# Nanobody mutations against a DinB-like domain-containing protein

Target, a DinB-like domain-containing protein from Bacteroidota: MEKTDSLFISITDRSKVFNLLLKLSPDATPVFGSMTPQHMIEHLIQTIRYSNGTDTISLLYESTKAGQIKTGVIYTDNELPKGFKSPLLPKDGLATLQYVDLQTAINQLRIELEQFDQYFKDNPDAKPVNPLTGELAFEEWLVFHGKHFTHHFKQFGLL

Starting nanobody, numbered sequentially along the chain: QVQLQESGGGLVQAGGSLRLSCAASGYTFGILKVGWYRQAPGKEREFVAAIFSRGSTHYADSVKGRFTISRDNAKNTVYLQMNSLKPEDTAVYYCAARLYEDLREKYWGQGTQVTVSS

Structure prediction before any mutation:
């Protein structure tokens, strides 16, 4: 049985990310989960903010568990599971939206990604904490965000 | 295209050492990460160690303290120094490269056998 290679987008290919997002209708229904398109974009914004010097957060798990998650997410080709849901998301309902509409949220995501680039340019040895894995260096964050964006882009049929 | 070739495998007694090499050729500029993986008979391939283009490293728990990954940029070669080898380290060892553009292990070597006798 041939194992299908995972396809991950890279957030370093900024034009590809935003070209794919041109296809996202505000009314799109997710293939899995219950997020609206804007909830998904704002969720990505928050995760980028943990890695771009804007927000800090403590590790949620014991170091052994976090290390196992880090190896599985960063150092294998495994996709995030379709049912994966961050423990930081509400168990019931959806998070409160922060932006007036989807396009405004997408514009903000671009700003946050530019801040991510600038943050690691200014702080090349920084290791901001990811709440699931613990500290990640720049290239480890690239892998994490690539898998995370791929997961949510598949959620809305963009990939 | 990137081509990877492993070398340095062989038979060694428990407690011994080997150094594996992974020579890269072709489009090496785009490599984000080179990793070592291993597969024992009847088992799934598992992660061993990796080095990113900026030099950061990561190790599986089972090899920490015993294995060291390093890189010689002039030779486009990544090394895995394996010390204090155990019979459980017996496997075919593969190197793989991940590119910035795709973030998946796209290029794989053919593998080199490491056998650790008790």
């Amino acid at each position: 049985m041939e194992k299908t290679d995972s396809l991950f987008i890279s957030i370093t290919d900024r034009s590809k990310v935003f070209n794919l997002l041109l296809k996202l209708s505000p009314d799109a229904t997710p293939v899995f989960g219950s997020m609206t398109p804007q909830h998904m974009i704002e969720h990505l914004i928050q995760t980028i903010r943990y890695s771009n010097g804007t927000d800090t957060i403590s590790l949620l798990y014991e170091s052994t568990k976090a290390g196992q998650i880090k190896t599985g997410v960063i150092y294998t080709d495994n996709e995030l599971p379709k049912g994966f849901k961050s423990p930081l998301l509400p168990k019931d309902g959806l998070a409160t939206l922060q932006y007036v509409d989807l396009q405004t949220a997408i514009n903000q995501l671009r700003i946050e990604l530019e801040q991510f680039d600038q943050y690691f340019k200014d702080n090349p040895d920084a290791k901001p904490v990811n709440p699931l894995t613990g500290e990640l260096a720049f290239e480890e964050w690239l892998v994490f965000h690539g898998k995370h964006f791929t997961h949510h882009f598949k959620q809305f049929g963009l990939l | 295209q990137v081509q990877l070739q492993e070398s340095g495998g062989g038979l060694v007694q428990a407690g011994g050492s080997l150094r594996l090499s992974c020579a890269a050729s072709g489009y090496t500029f785009g490599i984000l990460k080179v990793g070592w993986y291993r597969q024992a008979p009847g088992k799934e391939r598992e992660f061993v160690a990796a080095i990113f283009s900026r030099g950061s490293t990561h190790y599986a728990d089972s090899v920490k303290g015993r294995f060291t990954i390093s890189r010689d940029n002039a030779k486009n070669t990544v090394y895995l120094q394996m010390n204090s080898l155990k019979p459980e380290d017996t496997a075919v060892y593969y190197c793989a490269a991940r590119l910035y553009e795709d973030l998946r292990e796209k290029y794989w070597g053919q593998g080199t056998q490491v056998t650790v006798s008790s």

Every structure, and every gain, loss or tie in binding, is computed rather than measured.

## The CDR2 and CDR3 loops

Where does a mutant with F to I at position 52 (CDR2) and L to G at position 103 (CDR3) land relative to the parent sequence?

Result: Far below it in predicted binding, so the parent stays. F52 lies against target I74, Y75, E139, E140 and V143, and L103 against target S10. The mutant cannot be placed reliably. Both mutations remove hydrophobic surface, and either could be responsible.

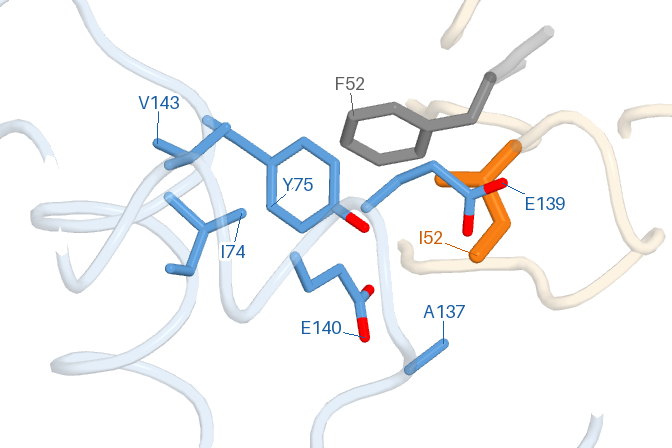
F to I at position 52 near target I74, Y75 and E139, with the old side chain gray, the new one orange and target residues blue. Dashes in these pictures mark polar contacts in a single prediction; the text goes by what most predictions agree on, which may be fewer bonds.

Do H to D at position 58 (CDR2) and R to S at position 104 (CDR3) strengthen the hold on the target?

Result: Yes, predicted binding strengthens, and this mutant becomes the parent sequence. D58 keeps the histidine's hydrogen bond to target T71 and contact with Y75, but leaves K70. R104 rested on target S6 and F8, whereas S104 pairs backbone to backbone with F8 in a shifted pose. A smaller side chain may let the chains approach, though neither mutation is tested alone.

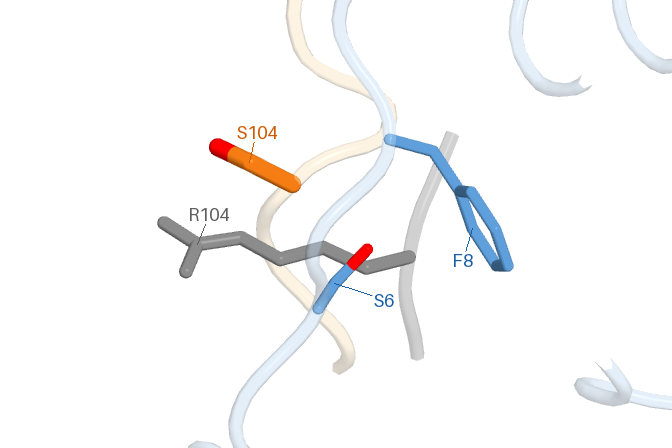
R to S at position 104 near target S6 and F8, with the old binder laid onto the new pose.

If Y to L at position 100 (CDR3) were the only difference from the parent sequence, would binding remain the same?

Result: Yes, it is expected to stay about the same, and the parent is kept. Leucine gives up the contact with target L142, and the backbone hydrogen bond moves from target T12 to S10. The ring appears dispensable here.

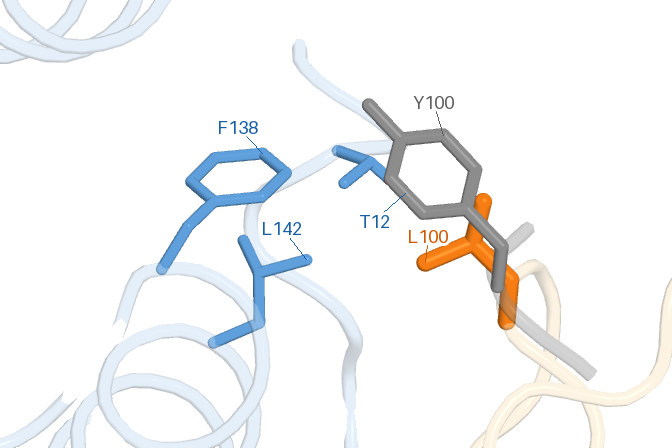
Y to L at position 100 beside target T12, F138 and L142.

Does a mutant with R to T at position 54 (CDR2) and K to Y at position 106 (CDR3) lose affinity?

Result: No, predicted affinity is preserved, and neither mutation is adopted. The pose shifts, and T54 touches target Y75 where R54 held E139. Y106 replaces a salt bridge to target D77 with a hydrogen bond and leans on target L7. The gains and losses may cancel.

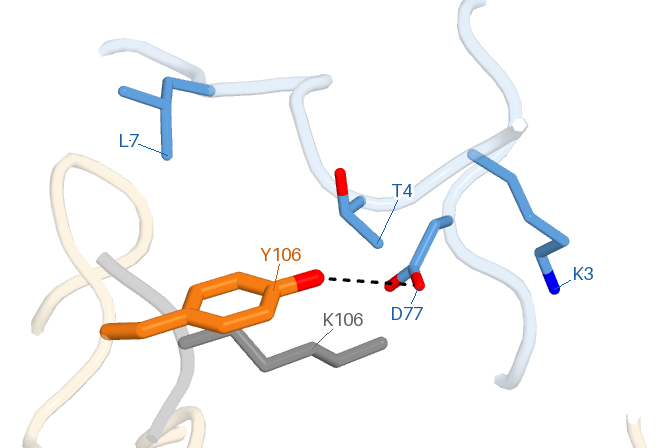
K to Y at position 106 near target L7 and D77.

Where do A to S at position 50 (CDR2) and Y to H at position 100 put the binder relative to the parent sequence?

Result: Far below it in modelled binding, so both are dropped. A50 grazes target Y75, and Y100 contacts target T12 and L142. No dependable pose emerges for the mutant. Added polarity beside hydrophobic side chains may be costly at either site.

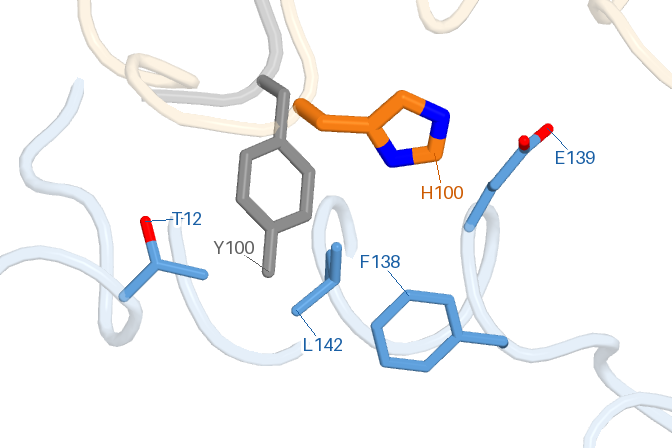
Y to H at position 100 near target T12, E139 and L142.

Do S to T at position 56 (CDR2) and Y to T at position 107 (CDR3) tighten binding?

Result: No, predicted binding weakens, and the parent stands. S56 sits against target E140, while T56 only brushes E140 and A137. Neither residue at 107 steadily touches the target. Binder S53 and D58 lose hydrogen bonds to target E139 and T71, so the branched threonine at 56 may disturb CDR2, though an indirect effect from 107 is possible.

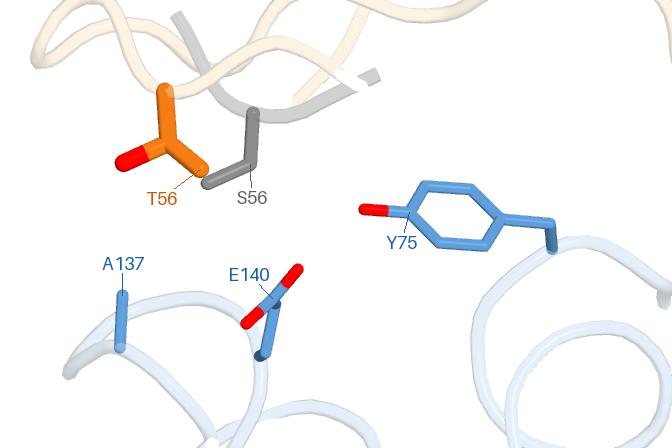
S to T at position 56 near target A137 and E140.

## CDR2 and the surface around target Y75 and E139

If A to G at position 50 and D to H at position 58 were the only differences from the parent sequence, would binding remain the same?

Result: No, it is predicted to increase, making this the new parent. G50, like alanine, hardly reaches target Y75. The restored H58 keeps the hydrogen bond to target T71 and regains K70. Binder K33 and Y37 gain hydrogen bonds to the backbone of Y75. Extra room at 50 or the ring at 58 may seat this target tyrosine better.

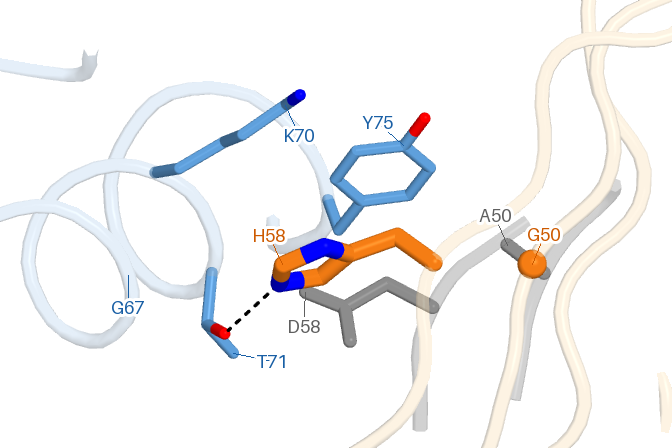
D to H at position 58 and A to G at position 50 near target K70, T71 and Y75.

Does the mutant with R to Y at position 54 lose affinity?

Result: Yes, predicted affinity falls sharply, and arginine stays. R54 lies along target F138 and E139, and its backbone hydrogen-bonds to E139. Y54 yields no trustworthy pose. Since threonine was tolerated in an earlier pair, a bulky, rigid ring is a likelier problem than the lost charge.

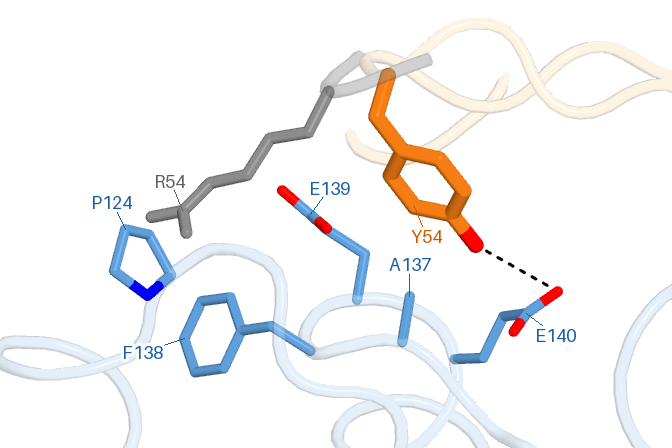
R to Y at position 54 near target F138 and E139.

Where does F to Y at position 52 leave the binder relative to the parent sequence?

Result: Far below it in predicted binding, and the mutation is dropped. The phenyl ring spans two target segments, I74–Y75 and E139–V143. With just a hydroxyl added, the binder has no reliable placement, so no contacts are available to explain why this parent responds so badly.

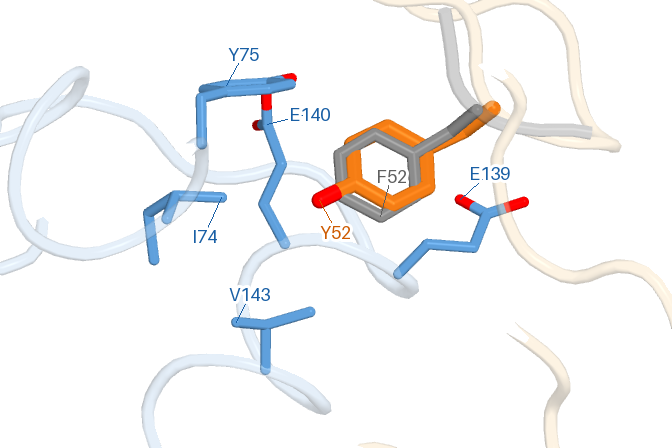
F to Y at position 52 among target I74, Y75, E139 and V143.

Do F to I at position 52 and Y to L at position 100 strengthen the binder's grip?

Result: No, computed binding is much weaker, and the parent is unchanged. The mutations remove the ring spanning those two segments and the hydroxyl through which Y100 now bonds to target E139. The pose becomes uncertain. L100 was neutral in an earlier parent and I52 has appeared in two steep losses, which casts suspicion on isoleucine without isolating it.

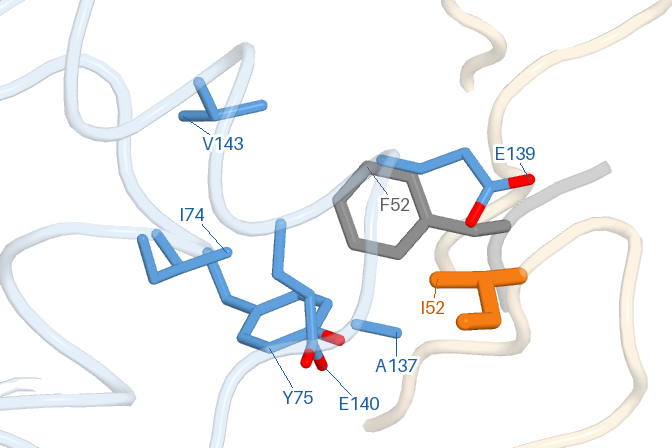
F to I at position 52 near target I74, Y75, E139 and V143.

If S to K at position 53 (CDR2) were the only change to the parent sequence, would binding remain the same?

Result: Yes, the prediction is about level, and serine is retained. S53 hydrogen-bonds to target E139 through both backbone and side chain. K53 keeps only the backbone bond, suggesting that the serine hydroxyl is not essential.

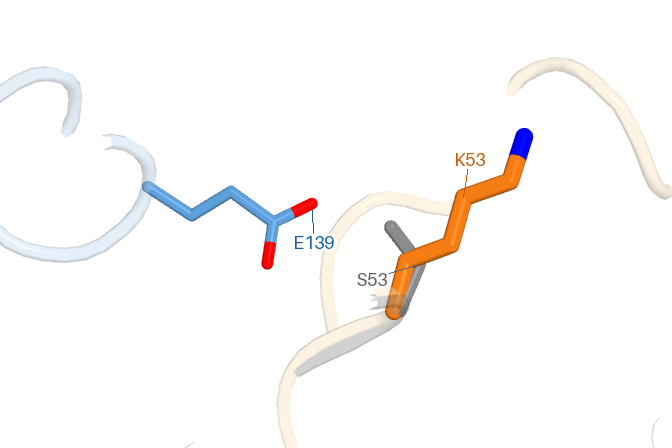
S to K at position 53 beside target E139.

Does a mutant with R to W at position 54 and S to F at position 56 lose affinity?

Result: Yes, the predicted loss is large, and both are discarded. R54 holds target F138 and E139, while S56 skims target Y75, A137 and E140. The mutant finds no convincing pose. Crowding by a ring at 54 would fit the tyrosine result, but F56 may contribute too.

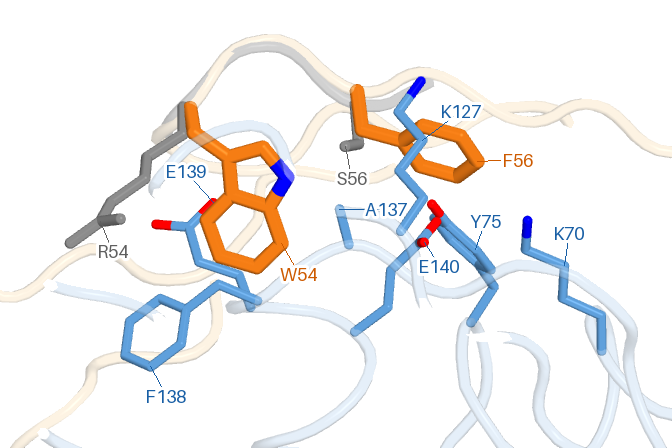
R to W at position 54 and S to F at position 56 near target Y75, F138, E139 and E140, with the mutant laid onto the parent's pose.

## CDR3, target D77 and the target's N-terminal segment

Where does a mutant with G to L at position 50 and R to D at position 98 (CDR3) land relative to the parent sequence?

Result: Below it in predicted binding, so the parent remains. R98 forms a salt bridge with target D77 and hydrogen-bonds to the backbone of target I74 and T76. D98 loses these bonds and puts a negative charge near D77. L50 presses on target Y75, but the pose shifts and binder K33 and Y37 lose their bonds to it. Repulsion, crowding or both could be responsible.

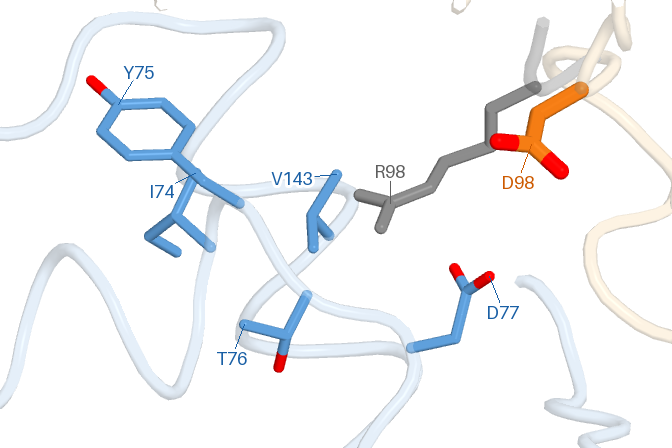
R to D at position 98 near target I74, T76 and D77.

Does L to K at position 99 (CDR3) strengthen binding?

Result: Yes, predicted binding improves, and K99 joins the parent sequence. Neither side chain has a lasting target contact, and binder S104 even loses a hydrogen bond to target L7. The contacts do not explain the gain.

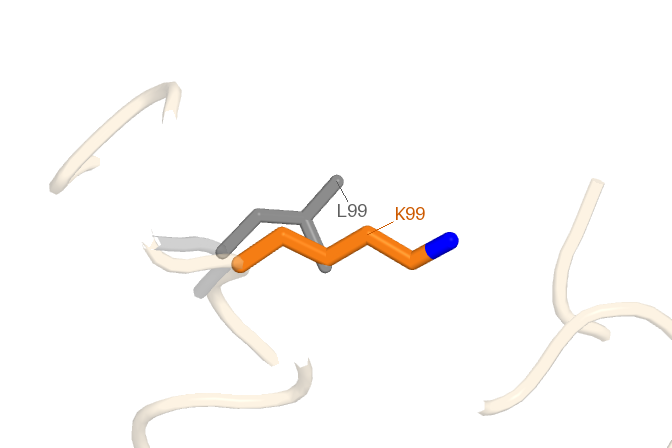
L to K at position 99, with no target residue close enough to be drawn.

If E to D at position 105 and K to R at position 106, both in CDR3, were the only differences from the parent sequence, would binding remain the same?

Result: No, it is expected to increase, and both are carried forward. Either acid at 105 bonds through its backbone to target D77 while sitting near that like charge. K106 touched target D5, whereas R106 hydrogen-bonds to the D5 backbone and rests on target K3. Arginine's extra hydrogen-bond donors may help, though the two mutations cannot be separated.

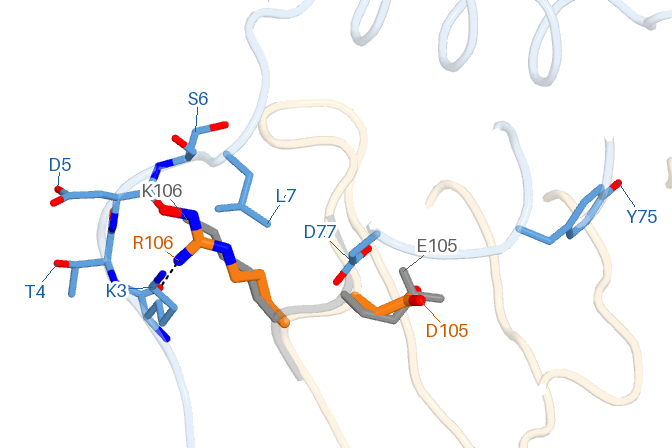
K to R at position 106 and E to D at position 105 near target K3, D5 and D77.

## CDR1, CDR2 and target I74–Y75

Does a mutant with F to T at position 52 and D to N at position 102 (CDR3) lose affinity?

Result: No, modelled affinity holds about steady, and the parent is kept. T52 retains only target E140 among the ring's partners, and N102 loses the contact with target S6. The pose shifts, and binder R54 gains a salt bridge to target D125, which may compensate.

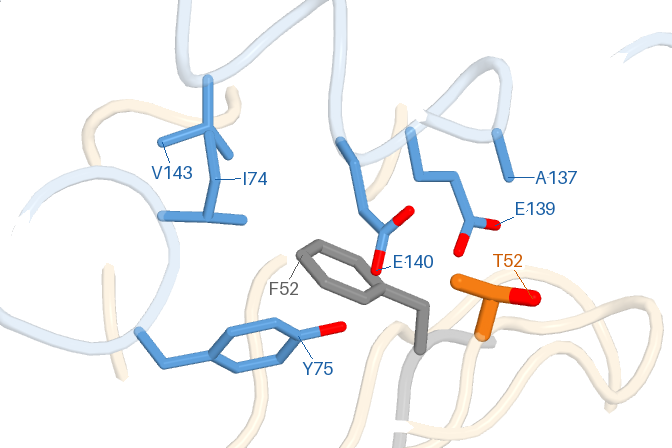
F to T at position 52 near target I74, Y75 and E140.

Where does K to I at position 33 (CDR1) place the binder relative to the parent sequence?

Result: Far below it in predicted binding, so lysine stays. Isoleucine still touches target Y75, but cannot donate lysine's hydrogen bond to its backbone. Binder R98 also loses its salt bridge to target D77. Hydrophobic contact alone seems insufficient here.

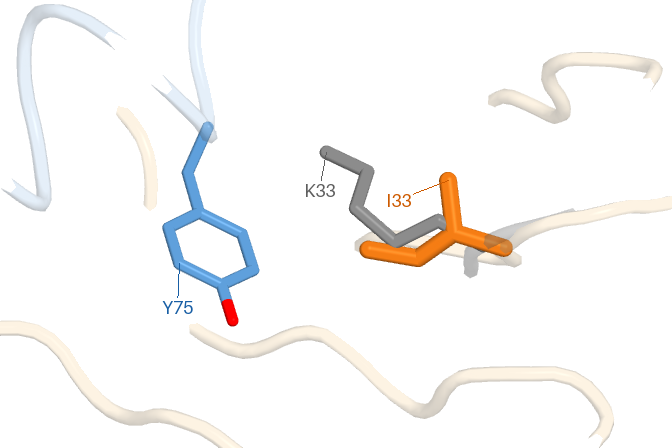
K to I at position 33 beside target Y75.

Does F to Y at position 52 strengthen binding in the current parent sequence?

Result: No, predicted binding stays roughly where it was, and phenylalanine is retained. Y52 keeps all the ring's contacts and adds a hydrogen bond to the backbone of target I74. This mutation caused a large predicted loss before K99, D105 and R106 arrived, so its effect appears to depend on CDR3.

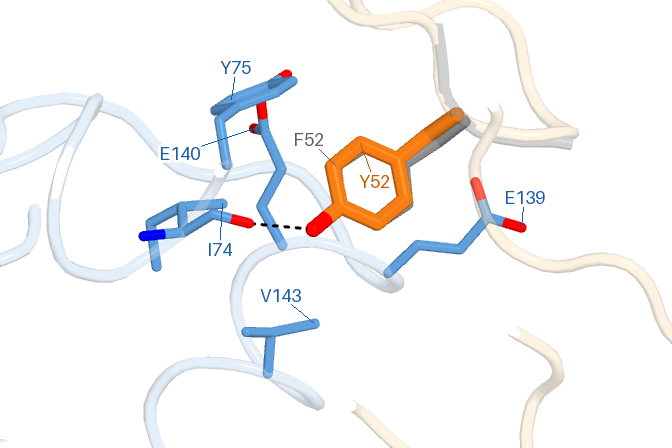
F to Y at position 52 near target I74, Y75, E139 and V143.

## The whole interface

The best design carries G50, K99, S104, D105 and R106, and is predicted to bind far better than the start, with a confidently modelled interface: QVQLQESGGGLVQAGGSLRLSCAASGYTFGILKVGWYRQAPGKEREFVAGIFSRGSTHYADSVKGRFTISRDNAKNTVYLQMNSLKPEDTAVYYCAARKYEDLSDRYWGQGTQVTVSS

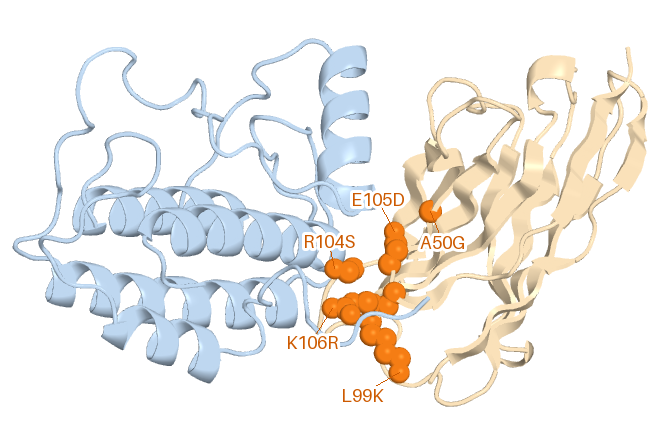
The final complex, with the target pale blue, the binder pale orange and side chains that differ from the start as orange spheres.

Around target Y75, the predictions favor aromatic packing from binder F47, F52 and H58, a tiny residue at 50, and donors to the target backbone at K33, Y37 and R98. R98 also supplies a positive charge for target D77. Of these, the evidence for K33 is the most direct.

At target E139, the favored arrangement has backbone hydrogen bonds from binder positions 53 and 54 and the hydroxyl of Y100, although 53 and 100 each tolerate a substitution. Along the target's N-terminal segment, the predictions favor a small residue at binder position 104 and arginine at 106 with D105, each adopted as part of a pair. K99 helps for reasons the contacts do not reveal.

The predictions argue against isoleucine at 33 and aromatic rings at 54. On evidence from double mutants, they also disfavor isoleucine at 52, larger side chains at 50 or 56, histidine at 100 and an acid at 98. Tyrosine or threonine at 52 is tolerated only in mutants carrying the final CDR3 mutations at 99, 105 and 106, so this position is best judged together with the rest of the binder.